# Substitutions in an antibody Fv directed at an AraC family regulator

The target is an AraC family transcriptional regulator from Pseudomonadota, possibly a single domain of it. The site combines a largely hydrophobic helical surface with nearby loops and the C-terminal tail.

Target sequence: MALRKFHEDPARAWSVAQLAREAALSRSGFFERFSRVMGVSPMTYLLTWRMALAKQWLCQDKMAVSEVAQRTGYGSSSTFTVAFTRHTGVSPARYGRTKTPVIAAG

Starting Fv: VH: QVQLQQSGPELVKPGASVKISCKASGYFFDFFYINWVKQRPGQGLEWIGRINPYNGKTNYSEKFKGKATLTADKSSSTAYMHLSSLTSVDSAVYFCARTHLIPLPGGNGPYWGQGTSVTVSS VL: DILLTQSPAILSVSPGERVSLSCRASQSISDYLHWYQQRTNGSPRPLIKYASNLVSGIPSRFSGSGSGTDFTLNINSVESEDIADYFCQQVYSLPLTFGAGTKLELK

Computed backbone of the complex, before any changes:
């Protein structure tokens, strides 16, 4: 249930408390269950998911950085750019100009 | 605890078909790929394809297009692989494996089923 | 399709030796490479994900390195339980592909 909420609305400013409420669990209960099933914290998963979407939108859809920032839930293009660059090592603008191969995920 | 339980061994004649099941438990079935992998005796592993159970989308290795058909039943948390027009080269152990929909280095798994032996003999 | 070439095909070792298993990709796959152990009649067991990330529950004597086209699995002191086949897998692009494997055996 809560995992679907992540995927349907990655831009929402999710907190552990909100996700626990959607799952009808305590904060610690949700964190423990999610971490056991997924192998990472809920916030790490959301960040990684947002960055995977951002990569696809920048490279394959050629989406503007400002729109990607909005869709991934960042308050500004500059905040998104800092996070994306930390995650990938490359600015969103440079990333979008490269020929990125299809990532299989696995 | 994540578990993939596959159906039992199959002994079939050439020309027949078989449907292998992979029942998942302990996780959110809809939000992970189920991959299928073939292993012939004394040979390596071959990726057959994968299915996204949420939307039913599949990807197949070109070698297995027309041979394998992947389906998933969300209500029973079960993935299926149908193999058609079986011949001796289809005799193998077939595995299902759960993988994340995105690259996730810190994530758990991949998790593998125990394998299903298929023997095609005349 | 991305070809993964593993060498050597068979490696004979004594307990306590350090071993290195090679996997070479036919094109750059970044760090999108997994290593598996498979014992006789067993399912593949993940050891290393994304070239260097040790899977939870795997002994620390296993480590992985490499990026691009050349990858290495290291076992820093082989134990008898490590006798198995070892496969690499690329998860960079479809179709997913595996190396042919290295059989690790005792002298």

All structures and binding changes here are computed predictions, not laboratory measurements. HC and LC mark the binder's heavy and light chains, and numbering is sequential along each chain.

Initially, HC Phe28, Phe31 and Phe32 in CDR-H1 cover target Leu3, Arg4, His7, Val37 and Met38. CDR-H3 lies against the target surface around Tyr45 and Trp49.

## Round 1: HC Y54R and I102P

HC Y54R replaces a tyrosine that grazes target Arg4 and Glu8, and HC I102P an isoleucine resting on target Tyr45, Thr48, Trp49 and Ala52. Predicted binding is reduced, so the starting design remains the running best. No reliable pose emerges. Proline may distort CDR-H3, although the arginine could also contribute.

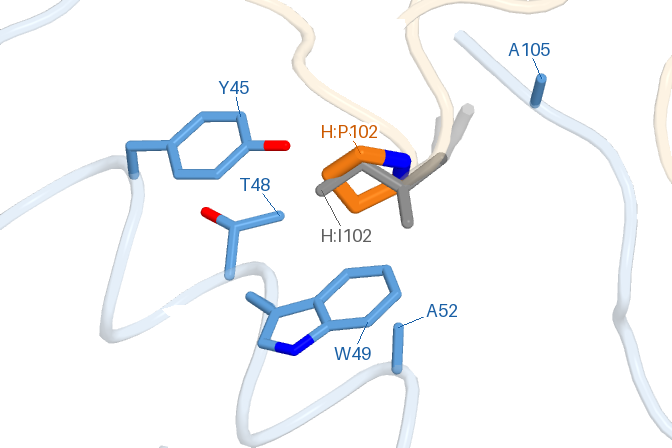
HC I102P beside target Tyr45, Thr48, Trp49 and Ala52, with the old side chain gray, the new one orange and target residues blue. The close-ups each come from a single predicted structure, whose polar contacts are dashed; the text counts only contacts that most of the models share.

## Round 2: HC R98P, L101A and L104V

HC R98P, L101A and L104V all fall in CDR-H3. HC Arg98 brushes target Val37, HC Leu101 meets target Trp49, and HC Leu104 covers target Val40, Tyr45 and Thr48. The variant comes out far behind in the prediction and is dropped. Its placement is uncertain, but shortened side chains and a constrained backbone could both loosen the loop's fit.

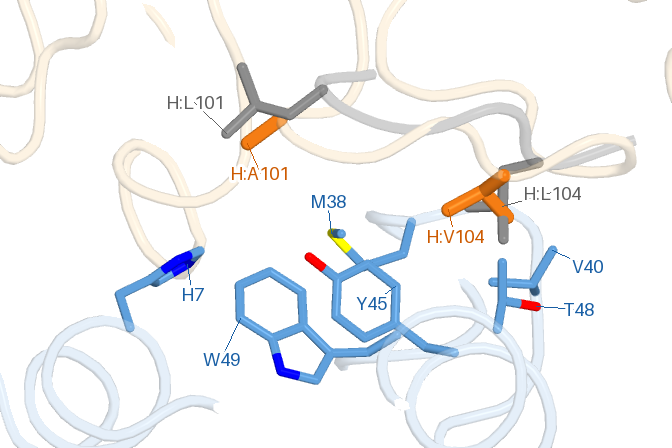
HC L104V and L101A with target Val40, Tyr45, Thr48 and Trp49.

## Round 3: HC F31L, Y54W and L104A

HC F31L alters the ring against target Leu3, Arg4 and His7, HC Y54W the tyrosine near target Glu8, and HC L104A the leucine on target Val40, Tyr45 and Thr48. Predicted affinity decreases sharply, and none is kept. The new contacts cannot be assigned; lost hydrophobic bulk at HC 31 or 104 is a plausible cause.

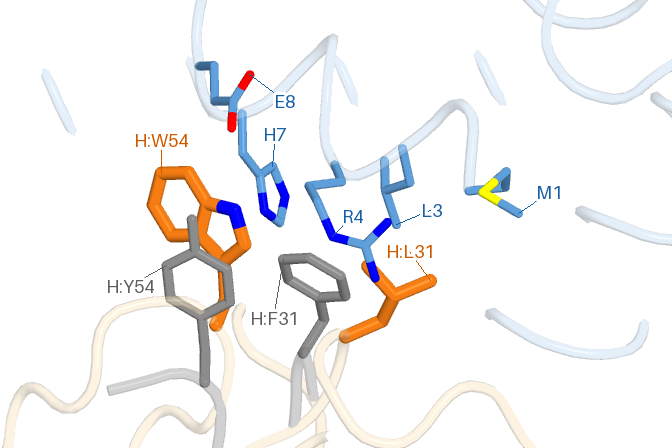
HC F31L and Y54W with target Leu3, Arg4, His7 and Glu8.

## Round 4: HC I102F and LC V91I

HC I102F enlarges the residue on target Tyr45, Thr48, Trp49 and Ala52, while LC V91I extends a valine that only just reaches target Ala104 and Ala105. Predicted binding is improved, and this design becomes the running best.

HC Phe102 keeps the helical contacts, adds target His7 and forms a backbone hydrogen bond with target Gly106. LC Ile91 settles against target Ala105, and HC Pro103 against target Ile103. The larger nonpolar groups probably fill the interface better, though their contributions cannot be separated.

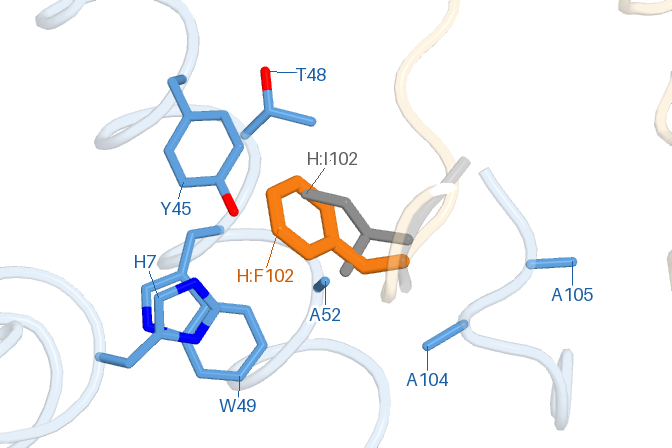
HC I102F with target His7, Tyr45, Thr48, Trp49 and Ala52.

## Round 5: LC Y92A

LC Y92A removes a CDR-L3 ring lying against target Pro101. Predicted binding is essentially unchanged, and the running best keeps its tyrosine. LC Ala92 makes a backbone hydrogen bond with target Ile103, which may offset the lost packing, or the ring may simply contribute little.

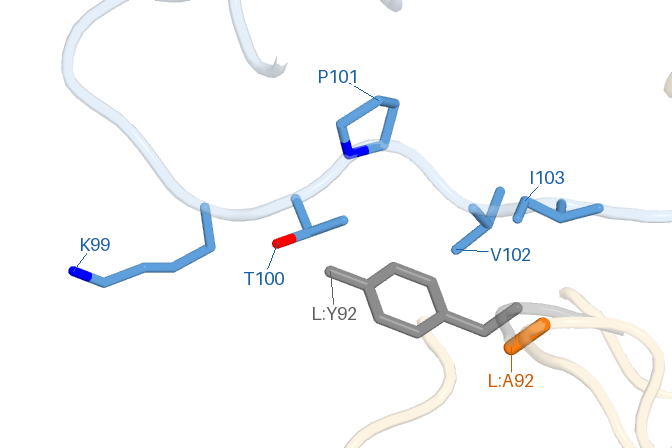
LC Y92A with target Pro101, Val102 and Ile103.

## Round 6: HC F102N and G107A, LC S93G

HC F102N puts an amide in place of the ring against target Tyr45, Trp49 and their neighbors. HC G107A changes a glycine skirting target Met38 to Val40, and LC S93G a serine grazing target Val102. The result is a much poorer predicted binder and is discarded. There is no dependable pose, but asparagine seems ill suited to this hydrophobic patch.

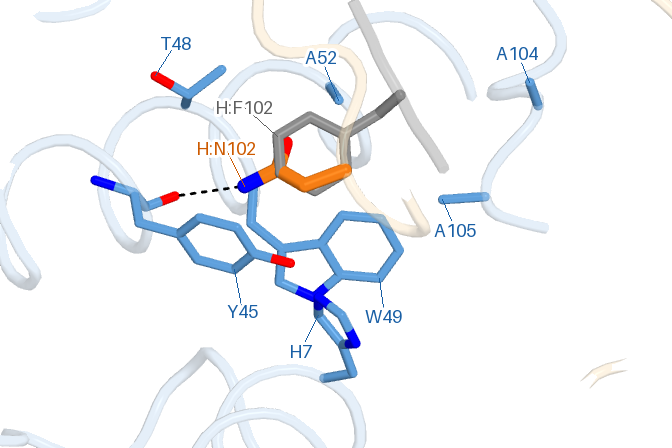
HC F102N with target Tyr45, Thr48, Trp49 and Ala52.

## Round 7: LC S93R and L94Y

LC S93R replaces the serine near target Val102, and LC L94Y a leucine with no consistent target contact. The pair is predicted to be harmless but brings no advantage and is not retained. LC Arg93 now meets target Pro101, LC Tyr94 and Leu96 meet target Ala104, and LC His34 rests on target Gly106. Extra packing along this part of the tail apparently adds little.

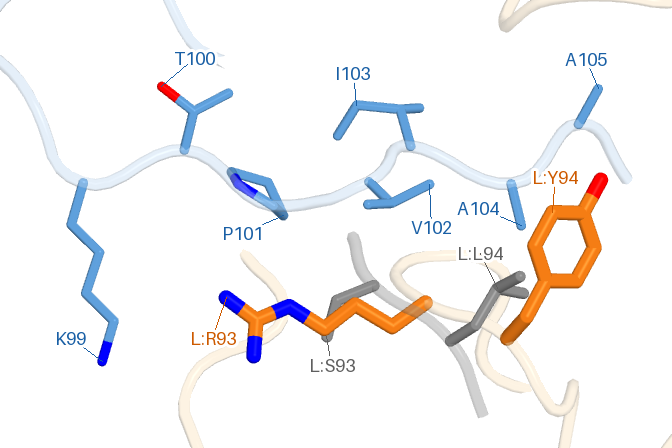
LC S93R and L94Y with target Pro101, Val102 and Ala104.

## Round 8: HC R50K and P103A, LC L94Y

HC R50K changes an arginine skimming target Ile103 to Ala105, HC P103A a proline against target Ile103 and Ala104, and LC L94Y the leucine lacking a regular partner. Predicted affinity stays about level, and the running best stands. HC Lys50 has no lasting contact, while HC Ala103 and LC Tyr94 touch the target only lightly. These tail contacts appear dispensable.

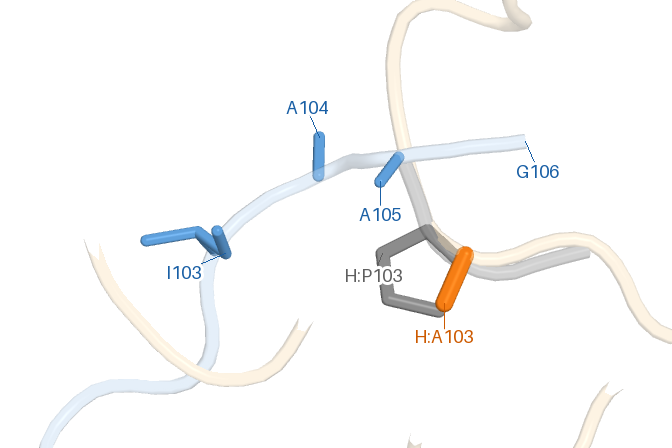
HC P103A with target Ile103, Ala104 and Ala105.

## Round 9: HC R50F and L104F

HC R50F and L104F introduce rings at the arginine beside the target's tail and the leucine on target Val40, Tyr45 and Thr48. Predicted binding is greatly reduced, and both are dropped. The complex cannot be modelled with confidence. Phenylalanine may fit poorly at HC 104, or it may disturb CDR-H2 at HC 50.

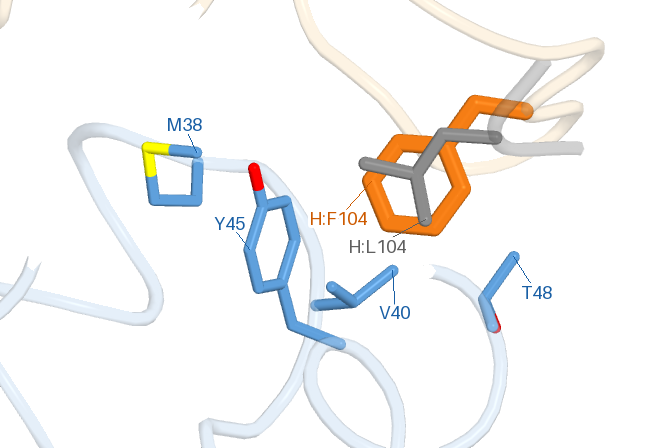
HC L104F with target Met38, Val40, Tyr45 and Thr48.

## Round 10: HC Y27G

HC Y27G removes a CDR-H1 side chain that makes only glancing contact with target Val37. The variant comes out far ahead in the prediction and becomes the running best.

HC Gly27 itself merely brushes target Arg33 and Val37. However, HC Phe28 gains target Phe34 and Met38, and HC Phe31 exchanges target Arg4 for Phe6. Glycine's small size or backbone freedom probably lets these neighboring rings settle further into the hydrophobic surface.

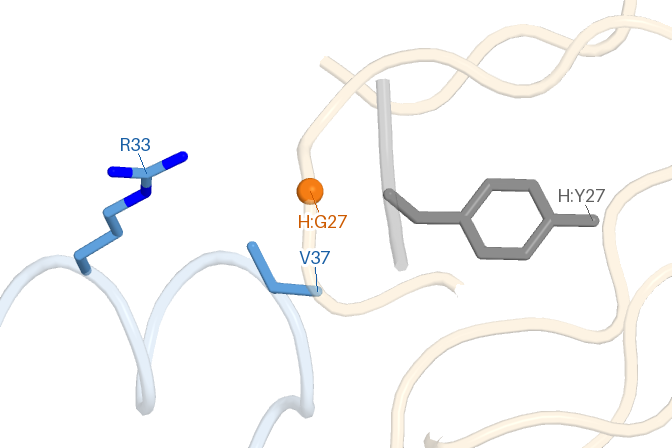
HC Y27G with target Arg33 and Val37.

## Round 11: HC F102L and L104M

HC F102L replaces the ring on target Tyr45, Thr48, Trp49 and Ala52, and HC L104M the leucine on target Val40, Tyr45 and Thr48. Together they are predicted to be very harmful and are not kept.

HC Met104 preserves the leucine's contacts, but HC Leu102 falls short of target Ala52. HC Phe28 loses target Met38, HC His100 trades a hydrogen bond to target Gly106 for one to Met38, and HC Thr99 gains target Gly106. Less complete packing may explain the decline.

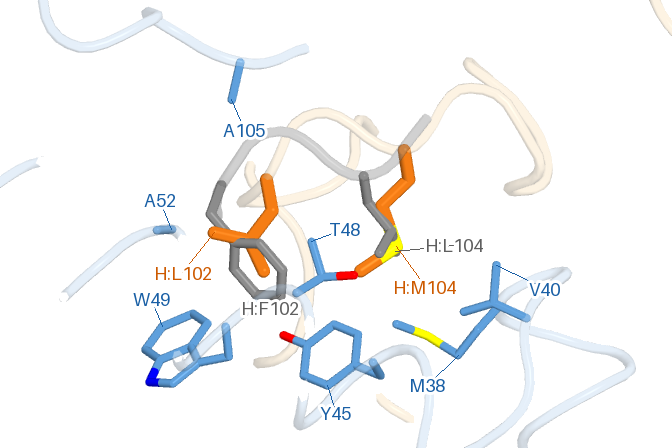
HC F102L and L104M with target Val40, Tyr45, Thr48, Trp49 and Ala52.

## Round 12: HC F31D and F102W, LC Y92R

HC F31D places a charge where the ring contacts target Leu3, Phe6, His7, Met38 and Tyr45. HC F102W enlarges the ring by target Trp49, and LC Y92R replaces the tyrosine on target Pro101. Predicted affinity decreases steeply, leaving the running best in place.

HC Asp31 retains only target Leu3, whereas HC Trp102 keeps the helical contacts and LC Arg92 hydrogen-bonds to the backbone of target Thr100 and Pro101. Aspartate in a nonpolar patch is the likeliest cause, although HC Phe32 and His100 also lose contacts.

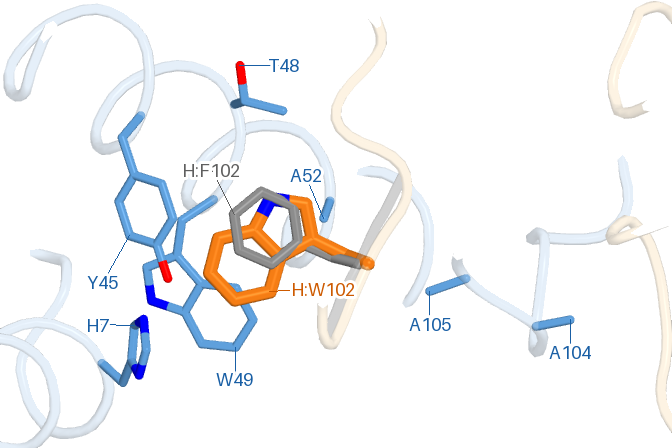
HC F102W with target His7, Tyr45, Thr48, Trp49 and Ala52.

## Round 13: HC F32L and F102L, LC Y92N

HC F32L removes the ring on target Val37 and Met38, HC F102L the ring spanning target Tyr45 to Ala52, and LC Y92N the ring on target Pro101. This is a far poorer predicted binder and is set aside. No trustworthy pose results. Since LC 92 tolerates alanine, the HC substitutions are the more likely cause.

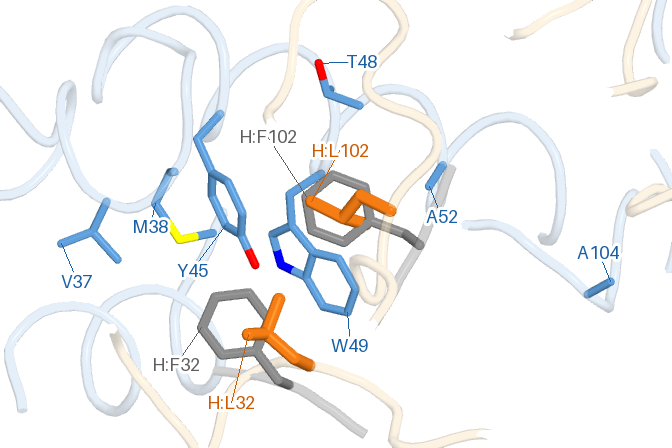
HC F102L and F32L with target Val37, Met38, Tyr45 and Trp49.

## Round 14: HC Y54S and L101F, LC L94I

HC Y54S shortens a tyrosine that now lies against target Arg4 and Glu8, hydrogen-bonding to the latter. HC L101F alters the leucine now on target His7, and LC L94I a residue without a stable partner. Predicted affinity increases, and all three enter the running best.

HC Phe101 stays on target His7, while HC Ser54 and LC Ile94 make no persistent contact. The contacts do not explain the gain, though a ring may suit the histidine better.

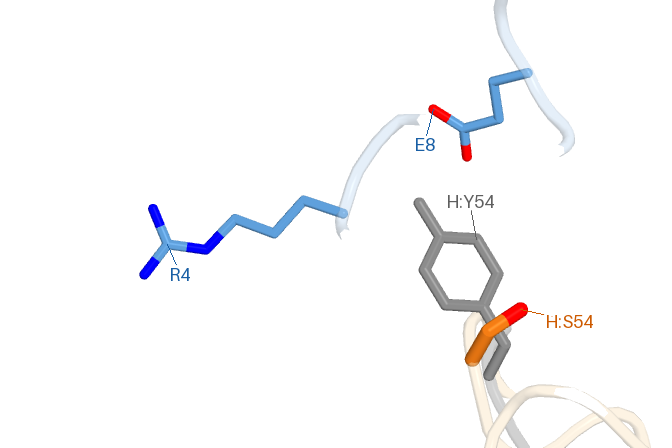
HC Y54S with target Arg4 and Glu8.

## Round 15: HC F28I and G107F, LC Y50R

HC F28I replaces the ring among target Phe30, Arg33, Phe34, Val37 and Met38. HC G107F adds bulk near target Met38 to Val40, and LC Y50R changes a tyrosine grazing target Gly106. Predicted binding is strongly reduced, and the set is discarded. The pose is unresolved; lost aromatic packing or crowding at HC 107 could be responsible.

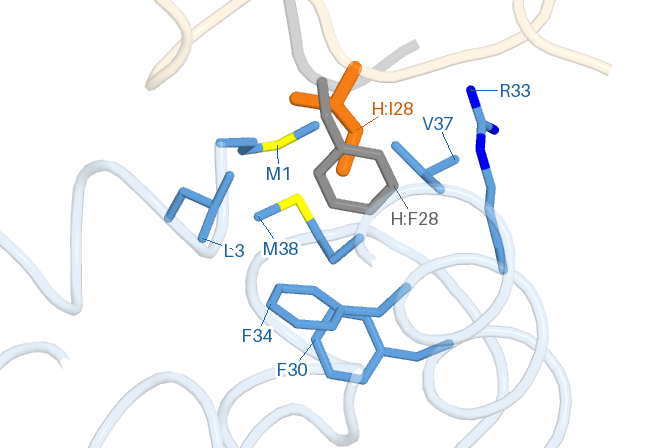
HC F28I with target Phe30, Arg33, Phe34, Val37 and Met38.

## Round 16: HC F102I and G106I

HC F102I restores the original residue where the ring covers target Tyr45, Thr48, Trp49 and Ala52. HC G106I enlarges a glycine bordering target Gly39 and Val40. The variant falls far behind in the prediction and is not adopted.

HC Ile106 meets target Val40, but HC Ile102 misses target Ala52 and HC Phe28 loses target Met38. The resemblance to round 11 suggests that the missing ring matters, although replacing the glycine may also strain the loop.

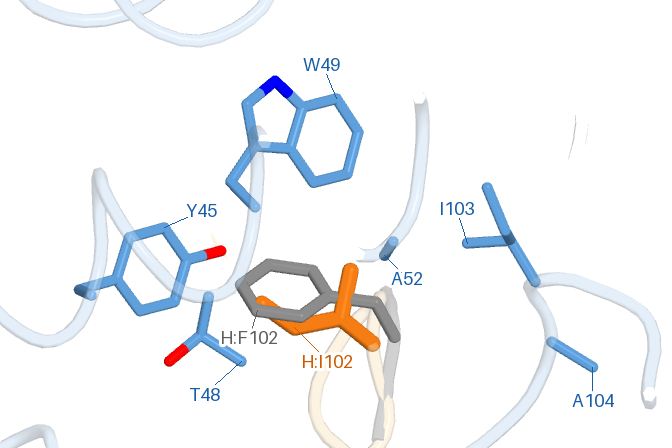
HC F102I with target Tyr45, Thr48, Trp49 and Ala52.

## The resulting design and the target's preferences

The overall best is the round 14 design, carrying HC Y27G, Y54S, L101F and I102F with LC V91I and L94I. It is a far better predicted binder than the start, and its interface is modelled with confidence.

Final Fv: VH: QVQLQQSGPELVKPGASVKISCKASGGFFDFFYINWVKQRPGQGLEWIGRINPSNGKTNYSEKFKGKATLTADKSSSTAYMHLSSLTSVDSAVYFCARTHFFPLPGGNGPYWGQGTSVTVSS VL: DILLTQSPAILSVSPGERVSLSCRASQSISDYLHWYQQRTNGSPRPLIKYASNLVSGIPSRFSGSGSGTDFTLNINSVESEDIADYFCQQIYSIPLTFGAGTKLELK

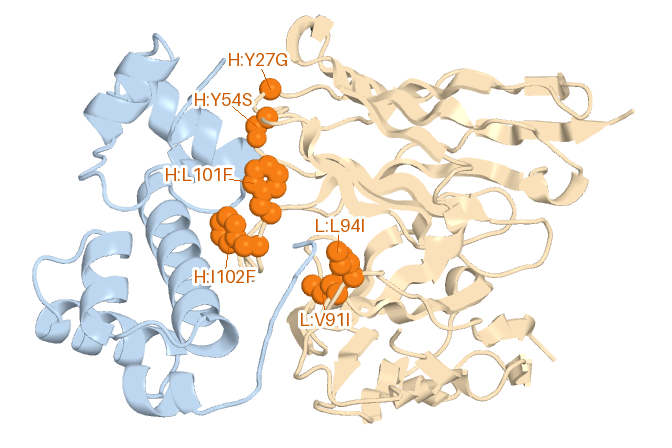
The whole final complex, with the target pale blue, the binder pale orange and side chains that differ from the start as orange spheres.

The predictions favor aromatic, nonpolar side chains over the target's helices. In CDR-H1, HC Phe28, Phe31 and Phe32 cover the patch around target Phe6, Phe34, Val37 and Met38. Glycine beside them at HC 27 gives the only gain traceable to a single substitution.

In CDR-H3, they favor phenylalanine at HC 102, against target Tyr45, Thr48, Trp49 and Ala52, and leucine at HC 104, beside target Val40. HC Phe101 meets target His7, and HC Asn108 hydrogen-bonds to the target backbone from Arg36 to Met38. LC Ile91 and His34 hold the end of the tail, while LC 92 to 94 tolerate varied side chains.

The predictions argue against replacing the central phenylalanines with smaller, polar or charged residues, exchanging HC Leu104, enlarging HC Gly106 or Gly107, and adding prolines to CDR-H3. Each of these cautions rests on combined substitutions, so the cost of any one change remains an inference.